# Antibody Fv design against a type II secretion system protein GspE N-terminal domain-containing protein

Target sequence, from unclassified Candidatus Melainabacteria: MTTKKYLLGEILISLGVLTEVQLNLALKKQEEMDAQGKEHKPIGQILLEHGFISPNDLIEAIKIQTKQKEPI

Starting Fv, numbered sequentially along each chain: VH: QVQLQQSGAELAKPGASVNLSCKASGYTFTNYKTHWVKQRPGQGLEWIGYIHAKFDHTSYNQQFKDKATLTADKSSSTAYMQLSRLTYEDSSVYYCARLMNPNDEDSTENHVWGTGTTVTVSS VL: DVLMTQIPLSLPVSLGDQASISCRSSQNLLDEVEKERLEWYLQKPGQSPKLLIYKVSNRASGVPDRFSGSGSGTDFTLKISRVEAEDLGVYYCFQNDPPSSTFGSGTKLEIK

The two are predicted to dock like this:
């Protein structure tokens, strides 16, 4: 039973596969791309492209995040 | 100090269930996975699965998904493993452990094992 | 599931010898960022396992420099440059990558 919804970056840090520094770098890159009018990329894709996490790390974190958002 | 204290030995009959506990102290239990490992007498180690108490998230070795159920109590910093439908092959020492995460820095706190709980299944 | 095979299963040595233990995975452990989550543990008789090496080649705190790990992809090696009595026991490699993790079959390091 969860009453708190965690963001993807928080989950990845809590799983021990991502650091706060790496997350902040990726968020800054995302902000820069948005400011330049480029297509918005989800933070998970930027993290993968920068090599900060593996595809398996992302899949695990998405499983956790998706379960918290399901109504049942 | 960082410790994992495991419950005492269990004697059970075939077909029964047992519940094992693993109490964490000296660290924030909800921030880390708790892993469970089986070792039959004179045999190697078998990874059973883990639970991450913050997320109530479990991952299982496929061989154990119908044998073991992992739960956690955040308020008592205790992980639990229930073994169901016991057979003689379930007689083993069961460890709980905090293992390193990929981005952990080296520290004696990042890899801690309990002393094990012996489960004996006998008619 | 990833299978981890260790060779040899038993390694008799004399004190002071060099020892070498191999671990082979059924799947390539190298990810896109070349981070291999391969660990080595030692279990002494009557004790819980203890971490020796993480990420292929990094010694855990307190582990003597006579232990070294190497390898990549599917093939990994643990070496002990000069075996001491406290090094005797069973050595396990361990693959620690989601969704599941796997121990190797174990290698018993024992006196000839």
């Amino acid at each position: 039973m969860t009453t708190k919804k965690y963001l993807l970056g928080e989950i990845l840090i809590s799983l021990g596969v991502l650091t706060e520094v790496q997350l902040n770098l990726a968020l800054k890159k995302q902000e820069e791309m948005d400011a330049q009018g480029k297509e918005h990329k989800p933070i998970g894709q930027i993290l993968l492209e920068h090599g900060f996490i593996s595809p398996n790390d992302l899949i695990e974190a998405i499983k956790i995040q998706t379960k918290q958002k399901e109504p049942i | 100090q960082v410790q994992l204290q495991q419950s005492g030995a269990e004697l059970a009959k075939p077909g029964a269930s047992v519940n094992l506990s693993c109490k964490a102290s000296g660290y924030t239990f909800t921030n880390y996975k708790t892993h469970w490992v089986k070792q039959r007498p004179g045999q190697g180690l078998e990874w059973i699965g883990y639970i991450h108490a913050k997320f109530d998230h479990t991952s299982y070795n496929q061989q154990f998904k119908d044998k073991a159920t992992l739960t956690a109590d955040k308020s008592s910093s205790t992980a639990y493993m229930q073994l169901s439908r016991l057979t003689y092959e379930d007689s083993s020492v069961y460890y709980c452990a905090r293992l390193m995460n990929p981005n952990d820095e080296d520290s004696t706190e990042n890899h801690v094992w309990g002393t094990g709980t012996t489960v004996t299944v006998s008619s | 599931d990833v299978l981890m095979t260790q060779i040899p299963l038993s390694l008799p040595v004399s004190l002071g010898d060099q020892a070498s233990i191999s671990c082979r995975s059924s799947q390539n452990l190298l990810d896109e960022v070349e981070k291999e989550r391969l660990e080595w543990y030692l279990q002494k008789p009557g004790q819980s396992p203890k971490l020796l090496i993480y990420k292929v080649s990094n010694r855990a705190s307190g582990v003597p420099d006579r232990f070294s790990g190497s390898g990549s992809g599917t093939d990994f090696t643990l070496k002990i440059s000069r075996v001491e009595a406290e090094d005797l026991g069973v050595y396990y490699c361990f693959q620690n990558d989601p969704p599941s993790s796997t121990f190797g079959s174990g290698t018993k390091l024992e006196i000839k």

All structures and binding effects here are computed predictions, and none has been measured.

## 1. Heavy-chain H57V

Predicted result for heavy-chain H57V against the baseline, which is the starting design: worse. In CDR-H2, H57 hydrogen-bonds to target E60 and packs against target I64. Valine keeps the packing but has no polar group to offer the carboxylate. Heavy-chain F55 picks up a contact with target L15, which apparently does not make up for the lost bond.

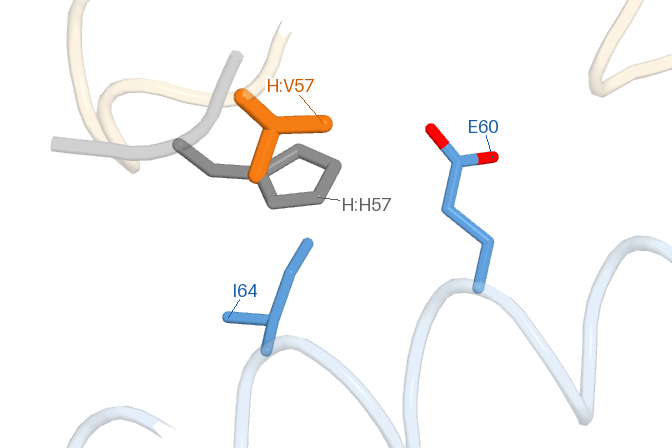
Heavy-chain H57V beside target E60 and I64, with the old side chain in gray, the new one in orange and target residues in blue. In every panel, a dashed line is a polar contact in that particular model; the text follows the consensus of the predictions, so the two can differ.

## 2. Heavy-chain N103E

With heavy-chain N103E, the modelled complex seems much more loosely bound. N103, in CDR-H3, lies against a target loop, pairing backbone to backbone with G16, hydrogen-bonding to the V17 backbone and packing on that valine. The variant cannot be placed with confidence. A carboxylate may be poorly suited to this spot, since it cannot donate hydrogen bonds to backbone carbonyls.

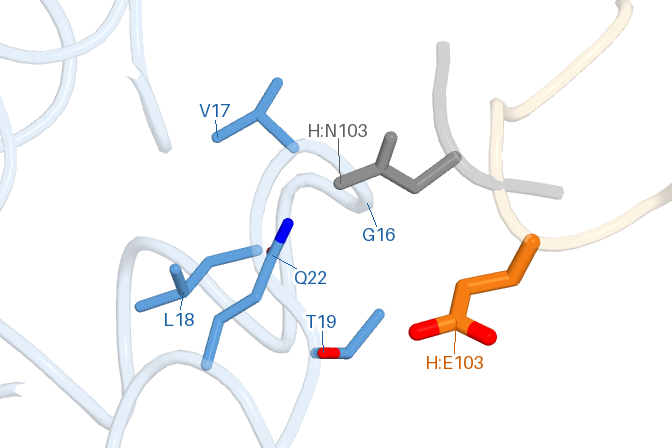
Heavy-chain N103E laid onto the earlier design's pose, with target G16, V17, L18, T19 and Q22.

## 3. Light-chain R37N

In silico, light-chain R37N should lower affinity for the target. R37, in CDR-L1, forms a salt bridge with target D57. Asparagine is shorter and neutral, so it cannot supply that charge pair. This is a plausible cause, although the variant has no reliable pose to inspect.

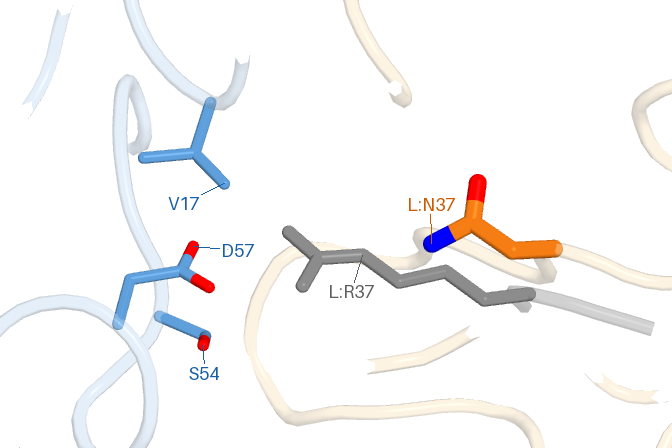
Light-chain R37N with target V17, S54 and D57.

## 4. Heavy-chain F55W

It would seem from the prediction that heavy-chain F55W leaves affinity lower. F55, in CDR-H2, sits among target Y6, I11, S14 and I64, a largely nonpolar patch that suits a phenyl ring. Tryptophan may be too bulky for it, but the variant's placement is too uncertain to show this.

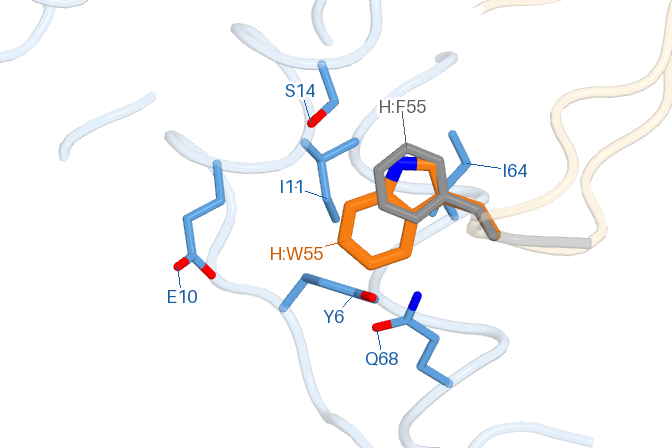
Heavy-chain F55W laid onto the earlier design's pose, with target Y6, E10, I11, S14, I64 and Q68.

## 5. Light-chain R37K

Variant light-chain R37K behaves in the model as a weaker binder. Lysine preserves the salt bridge to target D57, and heavy-chain N103 gains a hydrogen bond to the target G16 backbone, so the contacts do not explain the decline. Arginine's longer reach or flat guanidinium group may matter in addition to its charge.

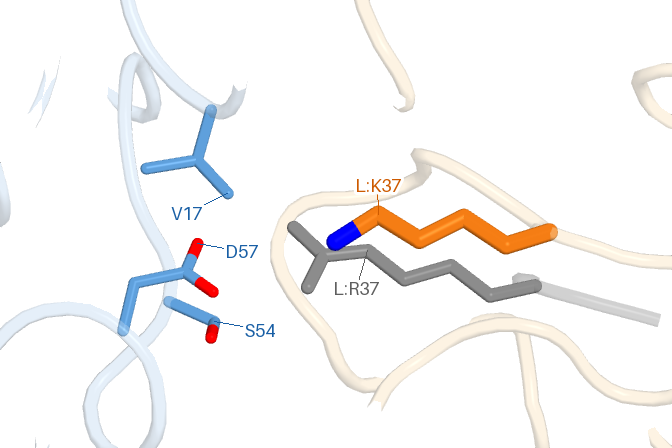
Light-chain R37K with target V17, S54 and D57.

## 6. Light-chain P99F

Light-chain P99F gives a binder predicted to be about as tight as the baseline. P99, in CDR-L3, only grazes target E60, whereas phenylalanine packs against target L15, D57 and E60, and the pose shifts.

Heavy-chain H52 now packs on target S14, the heavy-chain F55 backbone hydrogen-bonds to target Q68, and light-chain P98 meets target V17. In exchange, heavy-chain Y50 and H57 lose their hydrogen bonds to target E60, and heavy-chain P102 leaves target V17. The gains and losses appear to cancel, and the mutation is not kept.

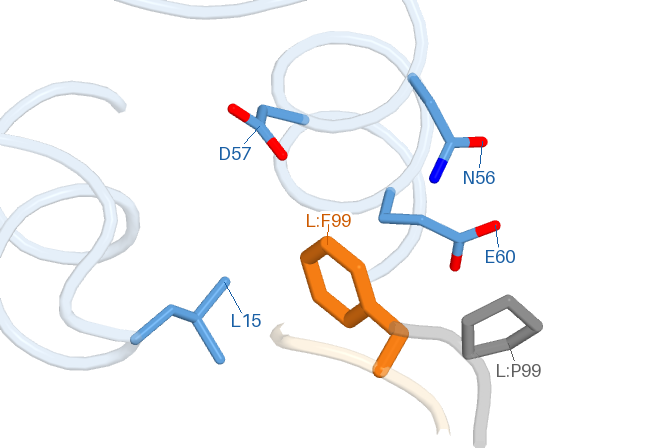
Light-chain P99F with target L15, N56, D57 and E60, the old binder laid onto the new pose.

## 7. Light-chain D97Y

Predicted result for light-chain D97Y against the baseline: about the same. D97, in CDR-L3, hydrogen-bonds to target N56 but also puts a negative charge near target D57. Tyrosine removes both features and only brushes N56. Relief of the repulsion may offset the missing bond. The baseline retains D97.

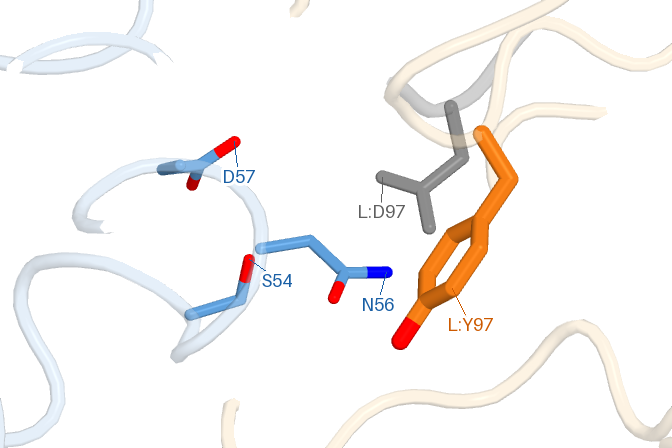
Light-chain D97Y with target S54, N56 and D57.

## 8. Light-chain P98Q

With light-chain P98Q, the modelled complex seems more tightly bound. P98, in CDR-L3, makes a backbone hydrogen bond to target N56 and packs against target E60. Glutamine preserves both and adds packing on N56, while light-chain V33 gains contact with target S54. A longer, neutral polar side chain probably covers this polar stretch of helix better than proline does. P98Q enters the baseline.

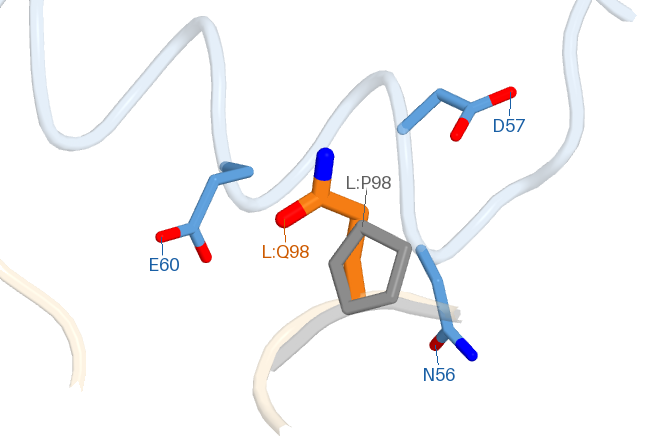
Light-chain P98Q with target N56, D57 and E60.

## 9. Heavy-chain H52F

In silico, heavy-chain H52F should raise affinity for the target. H52, in CDR-H2, hydrogen-bonds to the backbone of target S14. Phenylalanine gives up that bond and packs against target S14 and L15. Covering the leucine with a nonpolar ring appears to be worth more than the polar contact. H52F joins light-chain P98Q in the baseline.

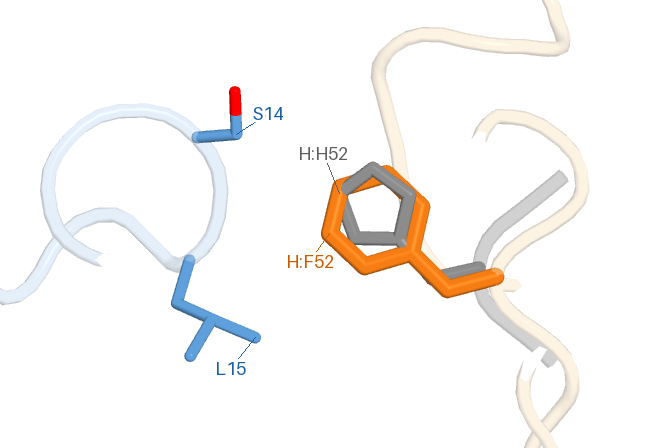
Heavy-chain H52F with target S14 and L15.

## 10. Heavy-chain K33T

It would seem from the prediction that heavy-chain K33T leaves affinity far lower. K33, in CDR-H1, makes only glancing contact with target L15. With threonine, the Fv adopts a different pose, in which T33 packs against target P55. So faint an original contact does not explain so large an effect; the lysine's length or charge may help set the binding orientation.

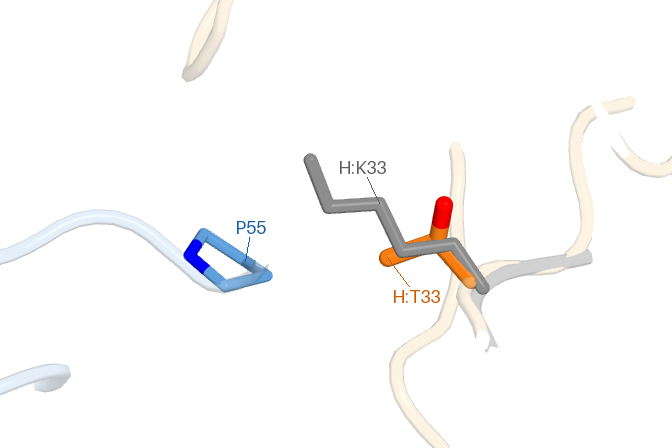
Heavy-chain K33T with target P55, the old binder laid onto the new pose.

## 11. Heavy-chain F55W

Variant heavy-chain F55W, now on the baseline carrying heavy-chain H52F and light-chain P98Q, behaves in the model as a much weaker binder. Tryptophan keeps contact with target I64 and reaches Q68, but leaves Y6, I11 and S14, where phenylalanine sits. Neighboring heavy-chain K54 loses its packing on target Y6 and its hydrogen bond to target S14, and light-chain D97 loses its bond to target N56. Together with variant 4, this suggests that the patch cannot accommodate the larger ring.

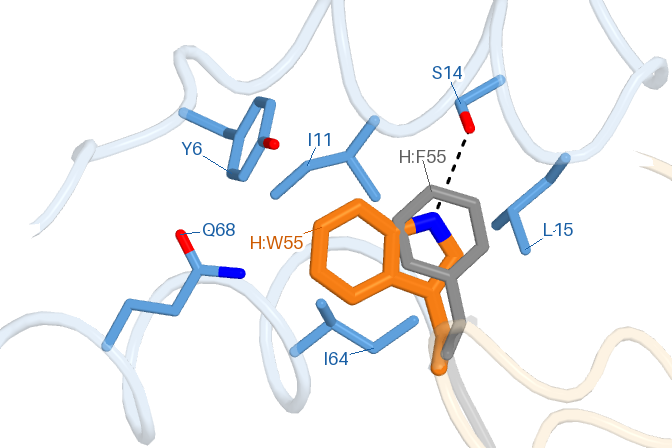
Heavy-chain F55W with target Y6, I11, S14, L15, I64 and Q68, the old binder laid onto the new pose.

## 12. Heavy-chain N101D

Heavy-chain N101D gives a binder predicted to be far looser than the baseline. N101, in CDR-H3, rests against target G16, and the variant yields no dependable pose. Aspartate is nearly the same size as asparagine, so the likely problem is chemical: a negative charge replaces a hydrogen-bond donor beside exposed target backbone. This resembles heavy-chain N103E at the same target loop.

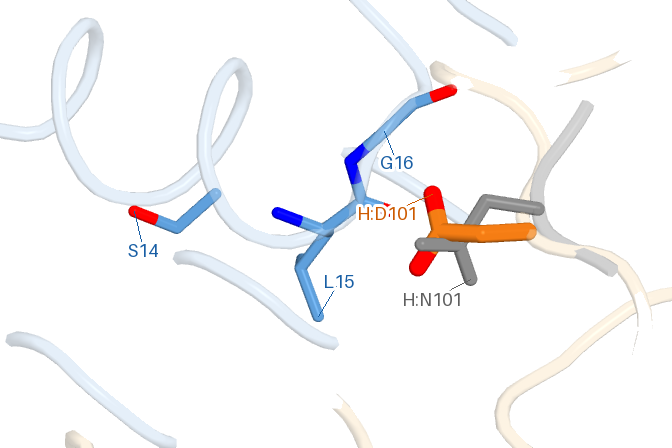
Heavy-chain N101D laid onto the earlier design's pose, with target S14, L15 and G16.

## 13. Light-chain R37D

Predicted result for light-chain R37D against the baseline: worse. The salt bridge to target D57 disappears, aspartate finds no stable target contact, and light-chain D97 loses its hydrogen bond to target N56. An acid is an unlikely partner for D57. Since asparagine and lysine also fall short, the preference seems to be for arginine specifically.

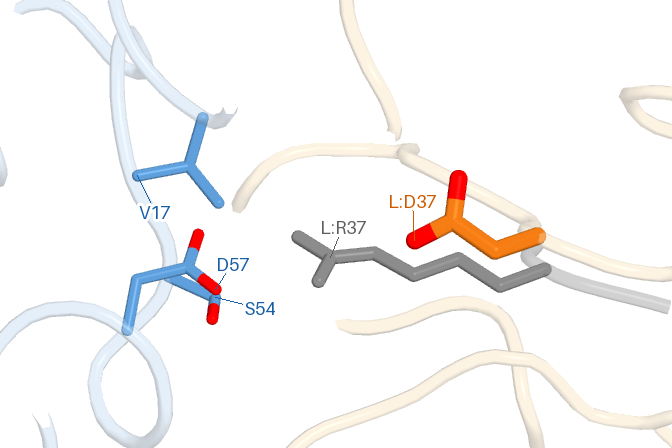
Light-chain R37D with target V17, S54 and D57.

## 14. Heavy-chain H57V

With heavy-chain H57V on the current baseline, the modelled complex seems more loosely bound. As in variant 1, valine retains histidine's packing on target I64 and loses its hydrogen bond to target E60. The same result in both backgrounds suggests that nonpolar contact alone is insufficient here.

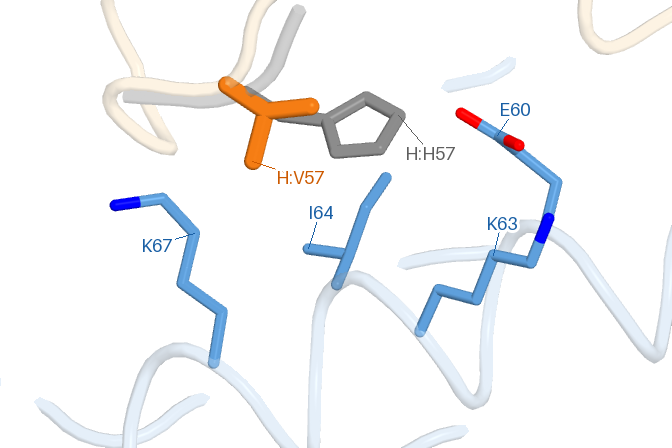
Heavy-chain H57V with target E60, K63, I64 and K67.

## 15. Heavy-chain N103R

In silico, heavy-chain N103R should raise affinity for the target. In the baseline, N103 hydrogen-bonds to the target G16 backbone and packs on target G16 and V17. Arginine keeps the backbone-to-backbone bond with G16, extends the packing to target L18 and T19, and hydrogen-bonds to the backbones of target V17 and F52. Its length and donor groups probably suit these loops in a way that glutamate's carboxylate does not.

Elsewhere, heavy-chain K33 now packs on target L15 and bonds to its backbone, and light-chain D31 reaches target P55. Light-chain D97 and Q98 lose their hydrogen bonds to target N56. N103R is added to the baseline.

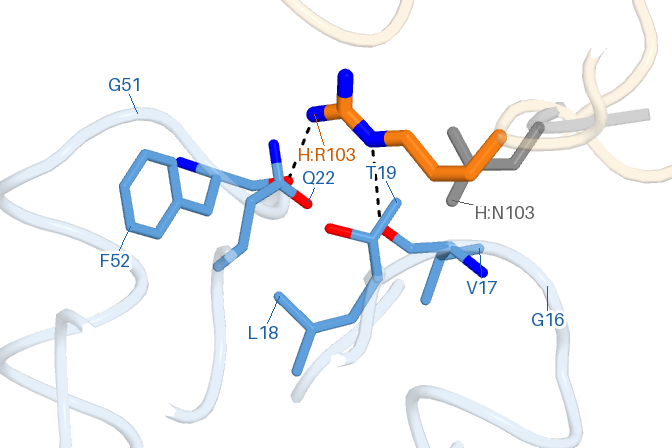
Heavy-chain N103R with target G16, V17, L18, T19, Q22, G51 and F52.

## 16. Heavy-chain S59I

It would seem from the prediction that heavy-chain S59I leaves affinity lower. At this CDR-H2 position, serine and isoleucine alike only skim target E60. Light-chain D97 regains its bond to target N56, but heavy-chain K33 loses its hydrogen bond and packing with target L15, and light-chain D31 leaves target P55. The cost therefore looks indirect, perhaps from the branched side chain disturbing its surroundings. S59 stays.

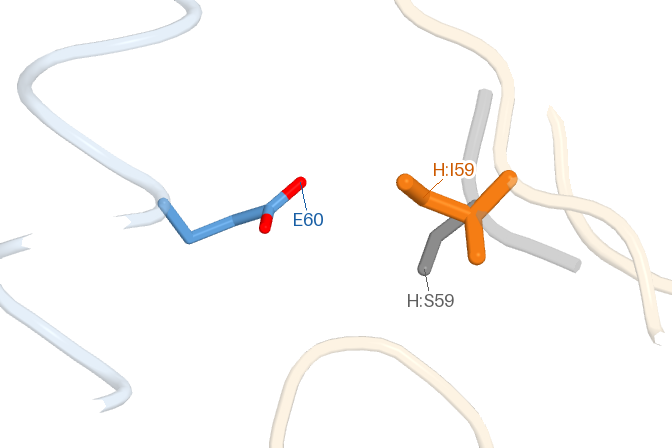
Heavy-chain S59I with target E60.

## Final design and what the target favors

The best design is variant 15, which carries light-chain P98Q and heavy-chain H52F+N103R. It has a confidently modelled interface and is predicted to bind far better than the starting Fv.

Final sequence: VH: QVQLQQSGAELAKPGASVNLSCKASGYTFTNYKTHWVKQRPGQGLEWIGYIFAKFDHTSYNQQFKDKATLTADKSSSTAYMQLSRLTYEDSSVYYCARLMNPRDEDSTENHVWGTGTTVTVSS VL: DVLMTQIPLSLPVSLGDQASISCRSSQNLLDEVEKERLEWYLQKPGQSPKLLIYKVSNRASGVPDRFSGSGSGTDFTLKISRVEAEDLGVYYCFQNDQPSSTFGSGTKLEIK

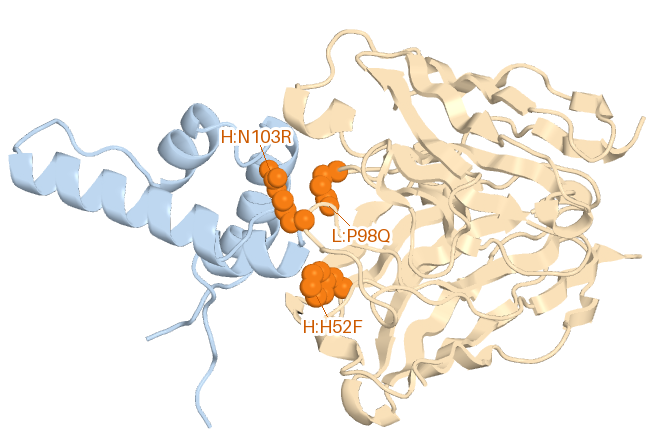
The whole final complex, with the target in pale blue, the binder in pale orange and side chains that differ from the start as orange spheres.

The predictions favor phenylalanine at heavy-chain 52 and 55, covering the largely nonpolar surface of target Y6, I11, S14, L15 and I64. Heavy-chain K54 borders this patch, and heavy-chain K33 holds target L15. Along the target loop from G16 to T19, they favor neutral asparagine at heavy-chain 101 and a long hydrogen-bond donor, arginine, at 103.

The target's polar helix is best served by arginine at light-chain 37 for D57, histidine at heavy-chain 57 for E60, and glutamine at light-chain 98 against N56 and E60. Light-chain D31 and E34 add contacts around target S54 to N56, though neither is varied here.

The predictions argue against acids at heavy-chain 101 and 103, tryptophan at 55, valine at 57, threonine at 33 and isoleucine at 59. They also disfavor replacing light-chain R37, even with lysine. The aromatic residues tried at light-chain 97 and 99 are tolerated but bring no predicted gain.